# Mutations in a minibinder against an Actinomyces hotdog fold thioesterase

The target was a hotdog fold thioesterase from an unclassified Actinomyces.

Target sequence: MSQALPPGSAGGPCRPVPSGPGAERWEDRERATLMETLGMRVVRRDAHHTVVTMPVDRALQVVGILHGGASAALIETAASVAAREAAPEGLVPVGAELQVSHLRPVSQGTVRAVTQPLHVGRRTTVYEVRVTDVSEHLVARGTLRSLYVPHP

Starting binder sequence: ETIYLYEGYIEAREGEIRITVSAFQEEDRIWLAAIAYDEDGDSIRTMEVERIPLASPEAIHEAAERKAKDLLKDRGGERVRLRRIPVV

Predicted structure:
Amino acid sequence: MSQALPPGSAGGPCRPVPSGPGAERWEDRERATLMETLGMRVVRRDAHHTVVTMPVDRALQVVGILHGGASAALIETAASVAAREAAPEGLVPVGAELQVSHLRPVSQGTVRAVTQPLHVGRRTTVYEVRVTDVSEHLVARGTLRSLYVPHP
Amino acid sequence: ETIYLYEGYIEAREGEIRITVSAFQEEDRIWLAAIAYDEDGDSIRTMEVERIPLASPEAIHEAAERKAKDLLKDRGGERVRLRRIPVV
């Protein structure tokens, strides 16, 4: 038995109940998280197209190229941000399955993750994420399947 | 980095299908992306992000309507009306 959420509800990321502009936002909740640790910056926050950047120099592996795990964290982050923007009211996404292919090494500069929705439903999302370097070469590509659960 | 969000419906063979389109500027390009939803609110189609040259707000609106129509062309989607809605 499916649970339908009404279309056109004020569905978007669940925000704290703030007293005014600039109080508490998703951006404020990103402090002291892996995003801050790795220097991720959300450039565009949108269910259709989310863009997140990350500097390479905070996330090198021992031979001096971007750690594949950092690329994976960036992919999950970008997909989760997009899924949160698409979330039905009262729900938040939790990651269920992450797949990543690492395609090209990068040793400096910034990488850029861009999401593509593959499925955006009432209960689940699947986002493809492509990670490119400053020259737009594909560094990594992956998908995240997320489940919508009630916001605590 | 001006952003437009559009919402509307397209008449298809199976009836009206809800469509949202996002347009945003990055450097010298406009990026377009669209999602079409079934009556249960699940996406039935998504458009891969497309980049177009900088354009007037009116031209971007026309491009959004064209992309929405193309998204559902195989379902007889020929008439689309999108309205721009506020971006937060």
């Amino acid at each position: 038995m499916s649970q339908a959420l009404p279309p056109g509800s004020a569905g978007g990321p669940c925000r704290p109940v703030p007293s005014g502009p600039g109080a508490e936002r998703w951006e404020d909740r990103e402090r002291a998280t892996l995003m801050e640790t790795l220097g991720m910056r959300v450039v565009r926050r949108d269910a259709h197209h989310t863009v997140v950047t990350m500097p390479v120099d905070r996330a090198l592996q021992v031979v001096g190229i971007l750690h594949g795990g950092a690329s994976a964290a960036l992919i999950e982050t970008a997909a989760s941000v997009a899924a949160r923007e698409a979330a039905p009211e009262g729900l938040v996404p939790v990651g269920a399955e992450l797949q990543v292919s690492h395609l090209r090494p990068v040793s400096q500069g910034t990488v850029r993750a861009v999401t593509q929705p593959l499925h955006v439903g009432r209960r689940t999302t699947v986002y493809e994420v492509r990670v490119t370097d400053v020259s737009e070469h594909l560094v990594a590509r992956g998908t995240l399947r997320s489940l919508y659960v009630p916001h605590p | 980095e001006t952003i437009y969000l559009y919402e509307g419906y397209i008449e298809a063979r199976e009836g009206e299908i809800r469509i949202t389109v996002s347009a945003f500027q990055e450097e010298d390009r406009i990026w377009l992306a669209a999602i079409a939803y079934d009556e249960d609110g699940d996406s039935i189609r998504t458009m891969e992000v497309e980049r177009i040259p900088l354009a007037s707000p009116e031209a971007i609106h026309e491009a959004a309507e064209r992309k929405a129509k193309d998204l559902l062309k195989d379902r007889g989607g020929e008439r689309v009306r999108l309205r721009r809605i506020p971006v937060v």

All structures and binding effects here were computed rather than measured, so read each as a prediction.

1. The binder bearing E26Q+T46S+M47S was predicted to hold the target less well than the starting design, which remained the baseline. Binder E26 had formed a salt bridge with target R112, binder T46 had rested against target P117, and the backbone of binder M47 had hydrogen-bonded to target Q116. The variant could not be placed reliably on the target. Losing either the charge or the nonpolar bulk may have hurt.

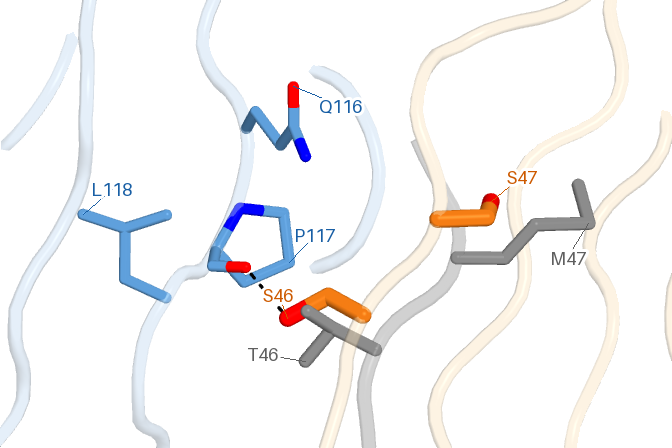
T46S+M47S beside target Q116, P117 and L118, with old side chains gray, new ones orange and target residues blue. The close-ups each come from a single predicted structure, whose polar contacts are dashed; the text goes by what most predictions agree on, which may be fewer bonds.

2. With T20Q+E48H in place, the binder was expected to bind more loosely than the baseline. Binder T20, on strand 2, had hydrogen-bonded to target H48, while binder loop residue E48 had leaned on target Q116. No dependable complex emerged. Glutamine may have been too long to reproduce threonine's bond, though neither mutation was tested alone.

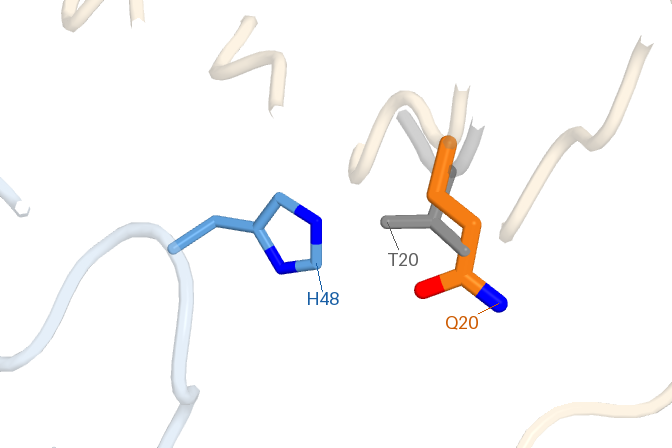
T20Q beside target H48.

3. The binder with I35V was a weaker predicted hit than the baseline. Binder I35, on strand 3, had fitted against the rings of target H48 and P117. Valine keeps the branched shape but has one carbon fewer, and it left the binding mode uncertain. The full reach of isoleucine probably mattered.

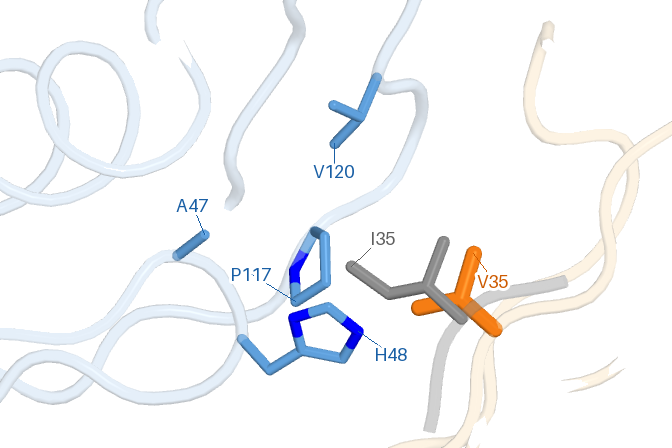
I35V among target A47, H48, P117 and V120.

4. For the binder carrying T46S, predicted association was disfavored relative to the baseline. Binder T46, on strand 4, had both hydrogen-bonded to the backbone of target P117 and nestled against that residue. Serine retains the hydroxyl, yet gave no trustworthy complex. This suggested that threonine's methyl group contributed, through packing or through the preference of β-branched residues for strands.

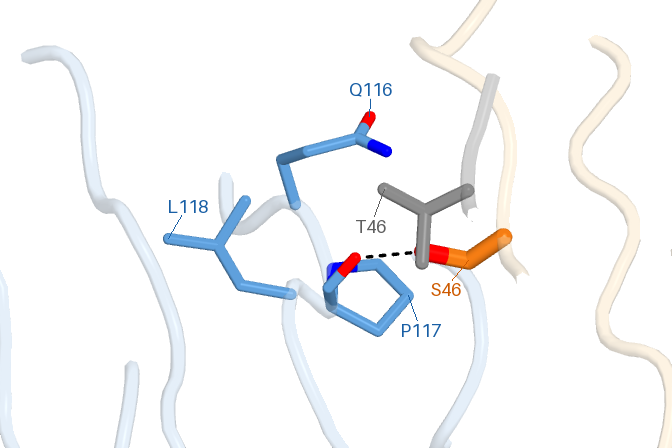
T46S beside target Q116, P117 and L118.

5. As a result of I35K, predicted affinity fell below that of the baseline. A flexible, charged side chain replaced the binder's hydrophobic contact with target H48 and P117, and no clear binding position remained. Burying lysine without an acidic partner is costly, so together with I35V this pointed to a site sensitive to both size and polarity.

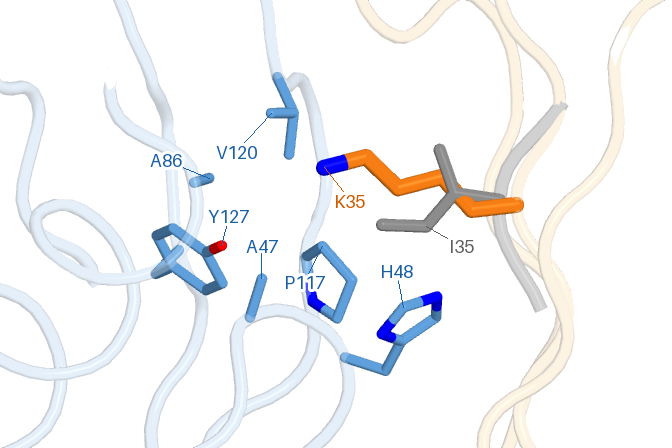
I35K overlaid on the baseline pose, near target H48, P117, V120 and Y127.

6. The binder bearing W31L+A34H was predicted to stick less well than the baseline. On binder strand 3, W31 had lain against target H49, whereas A34 had only grazed target H48. The variant's placement was unresolved. Leucine offers less surface than tryptophan, and histidine needs more room than alanine; either could have been responsible.

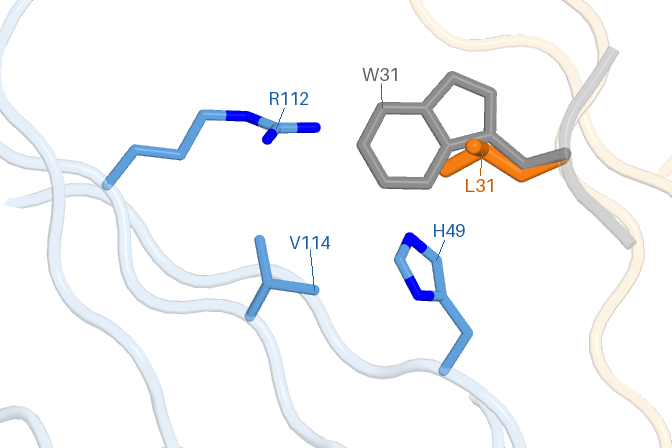
W31L overlaid on the baseline pose, near target H49, R112 and V114.

7. Once R18Y+M47H was introduced, modeled binding was looser than for the baseline. Binder R18, on strand 2, had made no lasting target contact, and binder M47 had bonded to target Q116 through its backbone, which histidine could also supply. The variant had no reliable binding geometry, and the old contacts did not explain why.

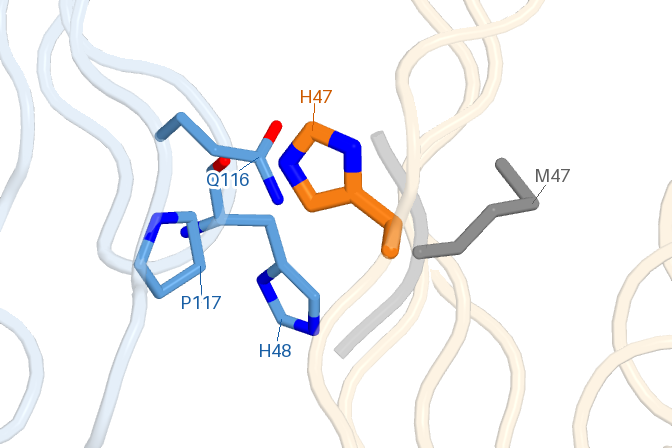
M47H overlaid on the baseline pose, near target H48, Q116 and P117.

8. The binder with E26D+D42E+M47Y was computed to be a weaker hit than the baseline. Binder E26 had paired with target R112, and binder loop residue D42 had touched target G121 while engaging both the backbone and the charge of target R122. No convincing complex formed. Both acids kept their charge, so their altered reach may have mattered, as may the aromatic bulk at binder position 47.

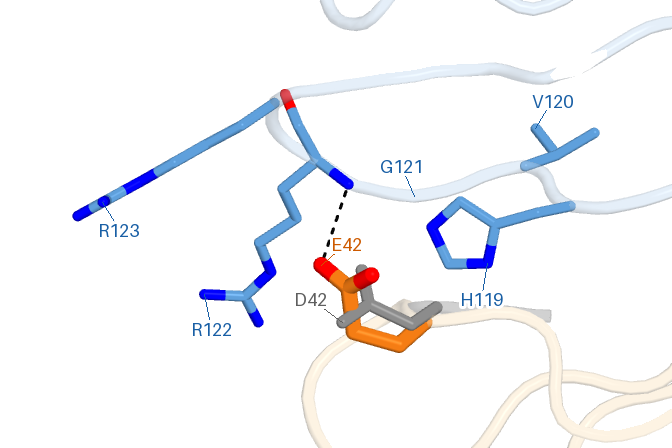
D42E beside target H119, V120, G121, R122 and R123.

9. For the binder carrying S22A+W31E, modeled association was less favorable than for the baseline. Binder S22, on strand 2, had hydrogen-bonded to target D46 and sat against target H48. Alanine removed that hydroxyl, while glutamate removed the binder's aromatic cover over target H49. Without a dependable structure or single mutations, the effects could not be separated.

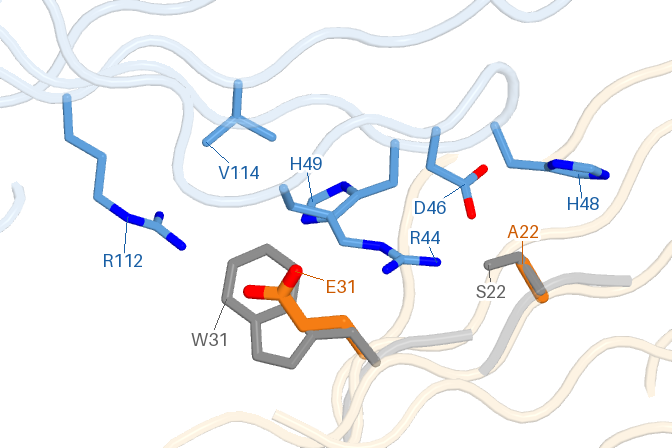
S22A+W31E overlaid on the baseline pose, near target R44, D46, H48 and H49.

10. R18L+W31Q+D42H brought a loss of predicted affinity relative to the baseline. Binder R18 had lacked a steady partner, but binder W31 had contacted target H49 and binder D42 had formed a salt bridge with target R122. Histidine cannot supply that negative charge, a plausible cost, although the variant's own contacts could not be established.

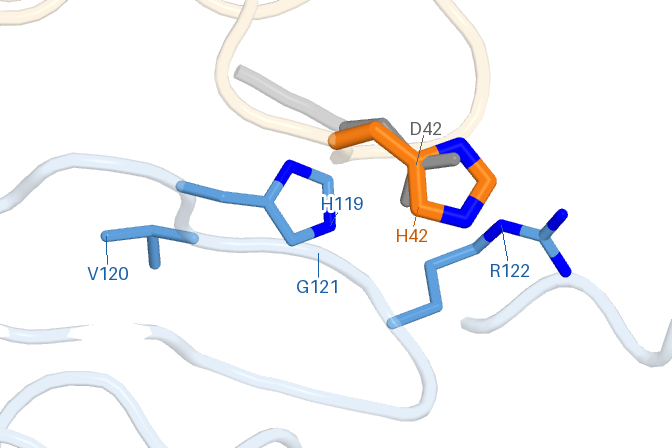
D42H overlaid on the baseline pose, near target H119, V120, G121 and R122.

11. The binder bearing I3W+S22D+D40Q was expected to grip the target less well than the baseline. Binder I3, on strand 1, had rested on target R44, and the backbone of binder loop residue D40 had bonded to target R122. The new arrangement was uncertain. Aspartate at binder position 22 could have repelled target D46, though the bulky tryptophan was another suspect.

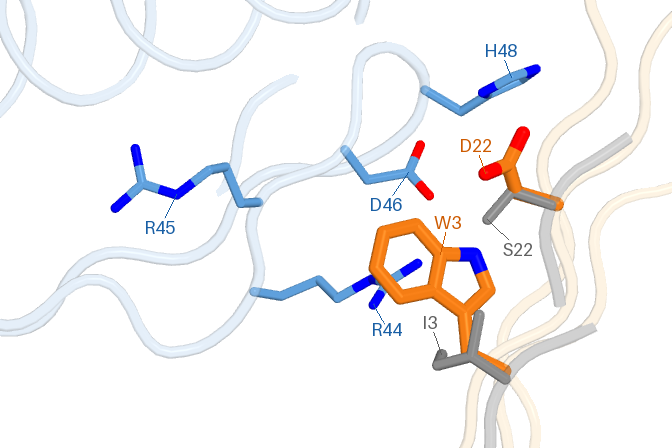
I3W+S22D overlaid on the baseline pose, near target R44, R45, D46 and H48.

12. With F24T+I35T in place, the binder was predicted to bind more loosely than the baseline. Binder F24, on strand 2, had pressed against target H49, and binder I35 against target H48 and P117. Threonine suits strands but is smaller and more polar than either residue. The lack of a well-defined complex was consistent with lost hydrophobic packing.

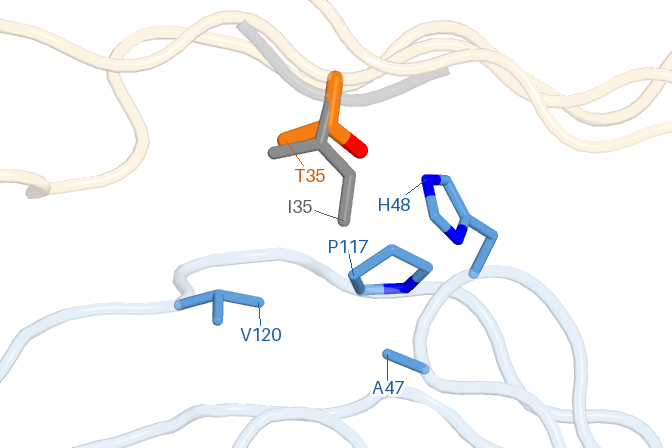
I35T overlaid on the baseline pose, near target A47, H48, P117 and V120.

13. The binder with V88R was a stronger predicted hit and became the new baseline. At the binder's C terminus, V88 had made no persistent target contact, and R88 only brushed target E85. Elsewhere, binder S22 gained a hydrogen bond to target R44. Arginine may have offered some attraction to the acidic target residue, but so light a contact did not fully explain the gain.

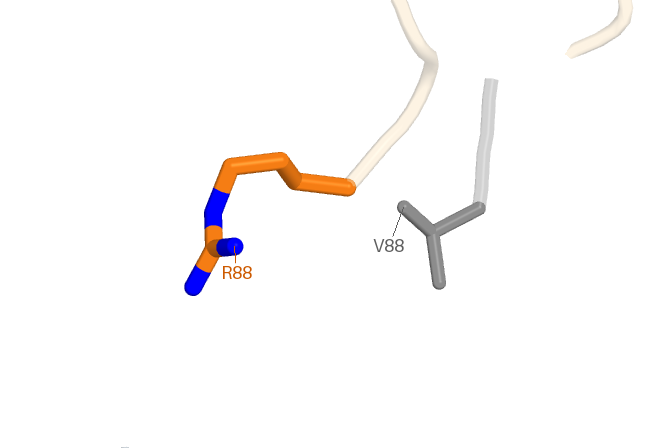
V88R, with no target residue close enough to be drawn.

14. For the binder carrying L5K, computed association was disfavored relative to the new baseline. On binder strand 1, L5 had skimmed target H48, whereas K5 only just reached target D46. The binder shifted, and its S22 lost the hydrogen bond to target R44. The lysine apparently disturbed the fit without forming a compensating salt bridge, and the variant was set aside.

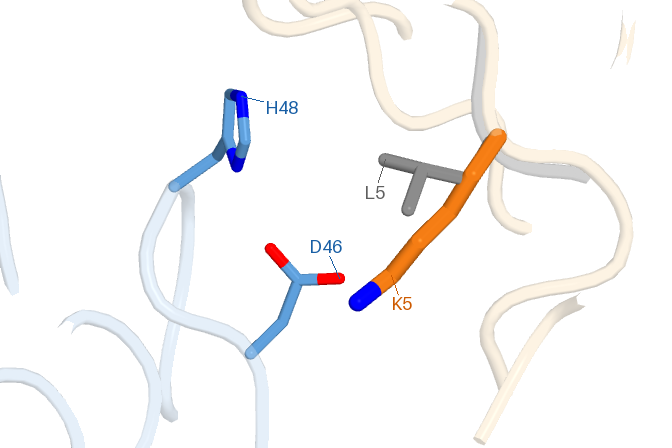
L5K beside target D46 and H48.

15. As a result of S22D+E26D+I35H, predicted affinity dropped far below that of the baseline. Binder S22 had bonded to target R44 and D46, binder E26 had paired with target R112, and binder I35 had covered target H48 and P117. No credible complex remained. Charge repulsion, a shortened acid and a polar ring in a hydrophobic site could each have contributed.

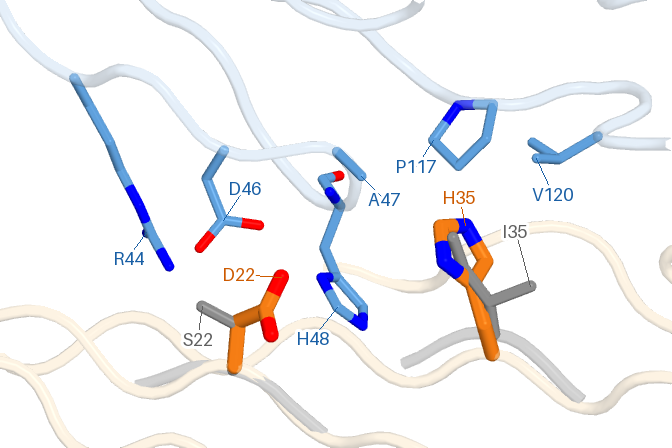
S22D+I35H overlaid on the baseline pose, near target R44, D46, H48 and P117.

16. The binder bearing G41W was predicted to stick far less well than the baseline. Binder G41 had sat in a loop, lightly touching target V120, G121 and R122, and the variant found no settled position. Tryptophan may have crowded this close approach, or the loop may have needed backbone angles that glycine adopts most easily.

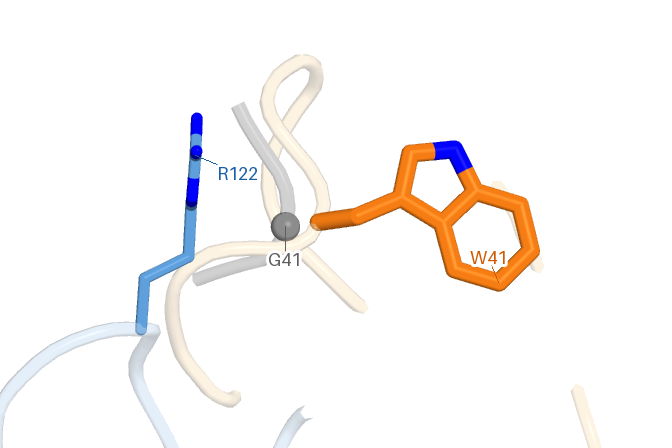
G41W overlaid on the baseline pose, near target R122.

17. Once L5K+M47G was introduced, the binder was predicted to bind more tightly than the baseline, and both mutations were carried forward with V88R. Where binder L5 had skimmed target H48, K5 now formed a salt bridge with target D46, and binder G47 kept the backbone bond to target Q116. The binder shifted: its S22 exchanged a hydrogen bond to target R44 for one to target H48, and its E26 gained a salt bridge with target R44. Since L5K alone had been unfavorable, M47G made the difference in this setting, perhaps by letting the binder settle where lysine could reach its partner.

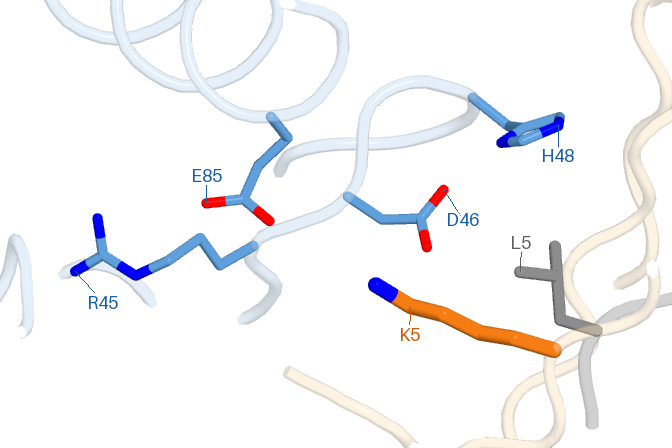
L5K among target R45, D46, H48 and E85.

18. The binder with W31E+E48Y+H61L was a stronger computed hit than the baseline and replaced it. Binder position 31 traded packing against target H49 for a salt bridge with target R44. Binder Y48 lay against target Q116, which E48 had by then scarcely touched, while position 61, on the binder's helix, had no steady target contact before or after. No single mutation could be credited. W31E had fared worse alongside S22A in variant 9, so its value probably depended on the accompanying residues or the shifted pose.

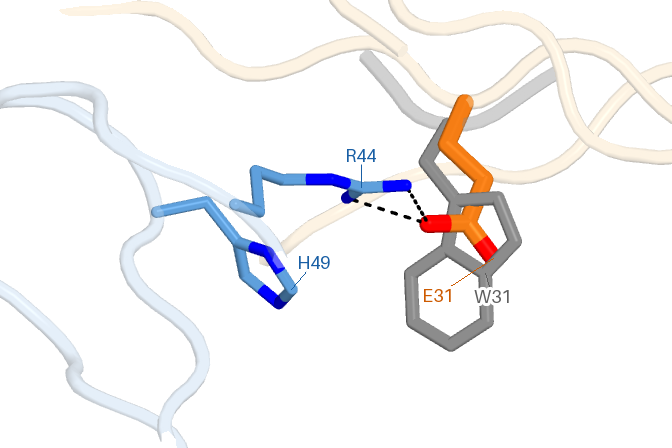
W31E beside target R44 and H49.

19. For the binder carrying F24D+D40Q+S43H, predicted association was strongly disfavored relative to the baseline. Binder F24 had spanned target R44, D46 and H49, binder S43 had hugged target V120 and hydrogen-bonded to its backbone, and binder D40 had only grazed target R122. The variant could not be positioned with confidence. Aspartate removed a broad ring and may have repelled target D46, while histidine probably fitted poorly into serine's space.

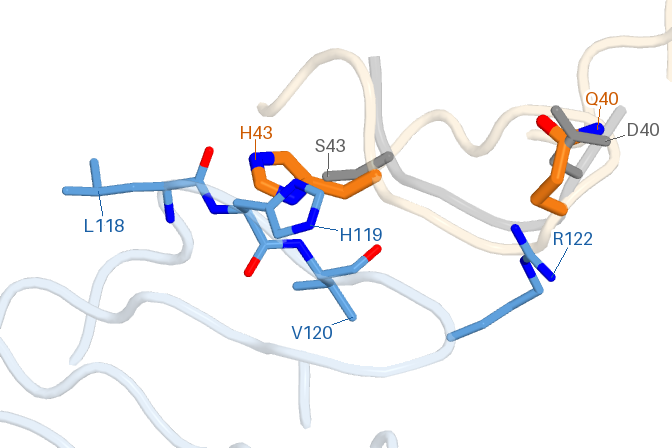
D40Q+S43H overlaid on the baseline pose, near target L118, H119, V120 and R122.

The best design overall was variant 18, which carried L5K+W31E+M47G+E48Y+H61L+V88R. It was predicted to bind far better than the starting design, and its interface was modeled with confidence.

Final binder sequence: ETIYKYEGYIEAREGEIRITVSAFQEEDRIELAAIAYDEDGDSIRTGYVERIPLASPEAILEAAERKAKDLLKDRGGERVRLRRIPVR

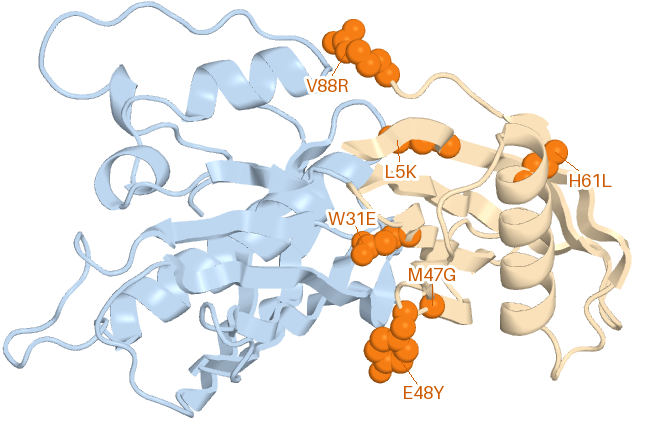
The whole final complex, with the target pale blue, the binder pale orange and side chains that differ from the start as orange spheres.

The predictions favored a binder sheet that fitted closely around target H48, H49 and P117. This called for small hydroxyl side chains at binder T20 and S22, bonding to target H48 and, for S22, target D46. Nonpolar surface came from binder F24, A33, I35 and V49. Single mutations gave the clearest support for isoleucine at binder position 35 and threonine at 46. Along target Q116 to R122, binder D42, S43 and T46 bonded to the target's backbone, while the backbone of binder G47 and the side chain of binder Y48 met target Q116.

Around this center, the predictions favored complementary charge: glutamates at binder positions 26 and 31 facing target R44, and arginine at 88, whose role was less clear. Lysine at binder position 5 was favored only together with glycine at 47, and its salt bridge was not among the final model's main contacts. The predictions argued against shortening or charging binder I35, trimming T46 to serine, or placing a bulky residue at G41. On the less direct evidence of combined mutations, they also argued against acids at binder positions 22 and 24, next to target D46.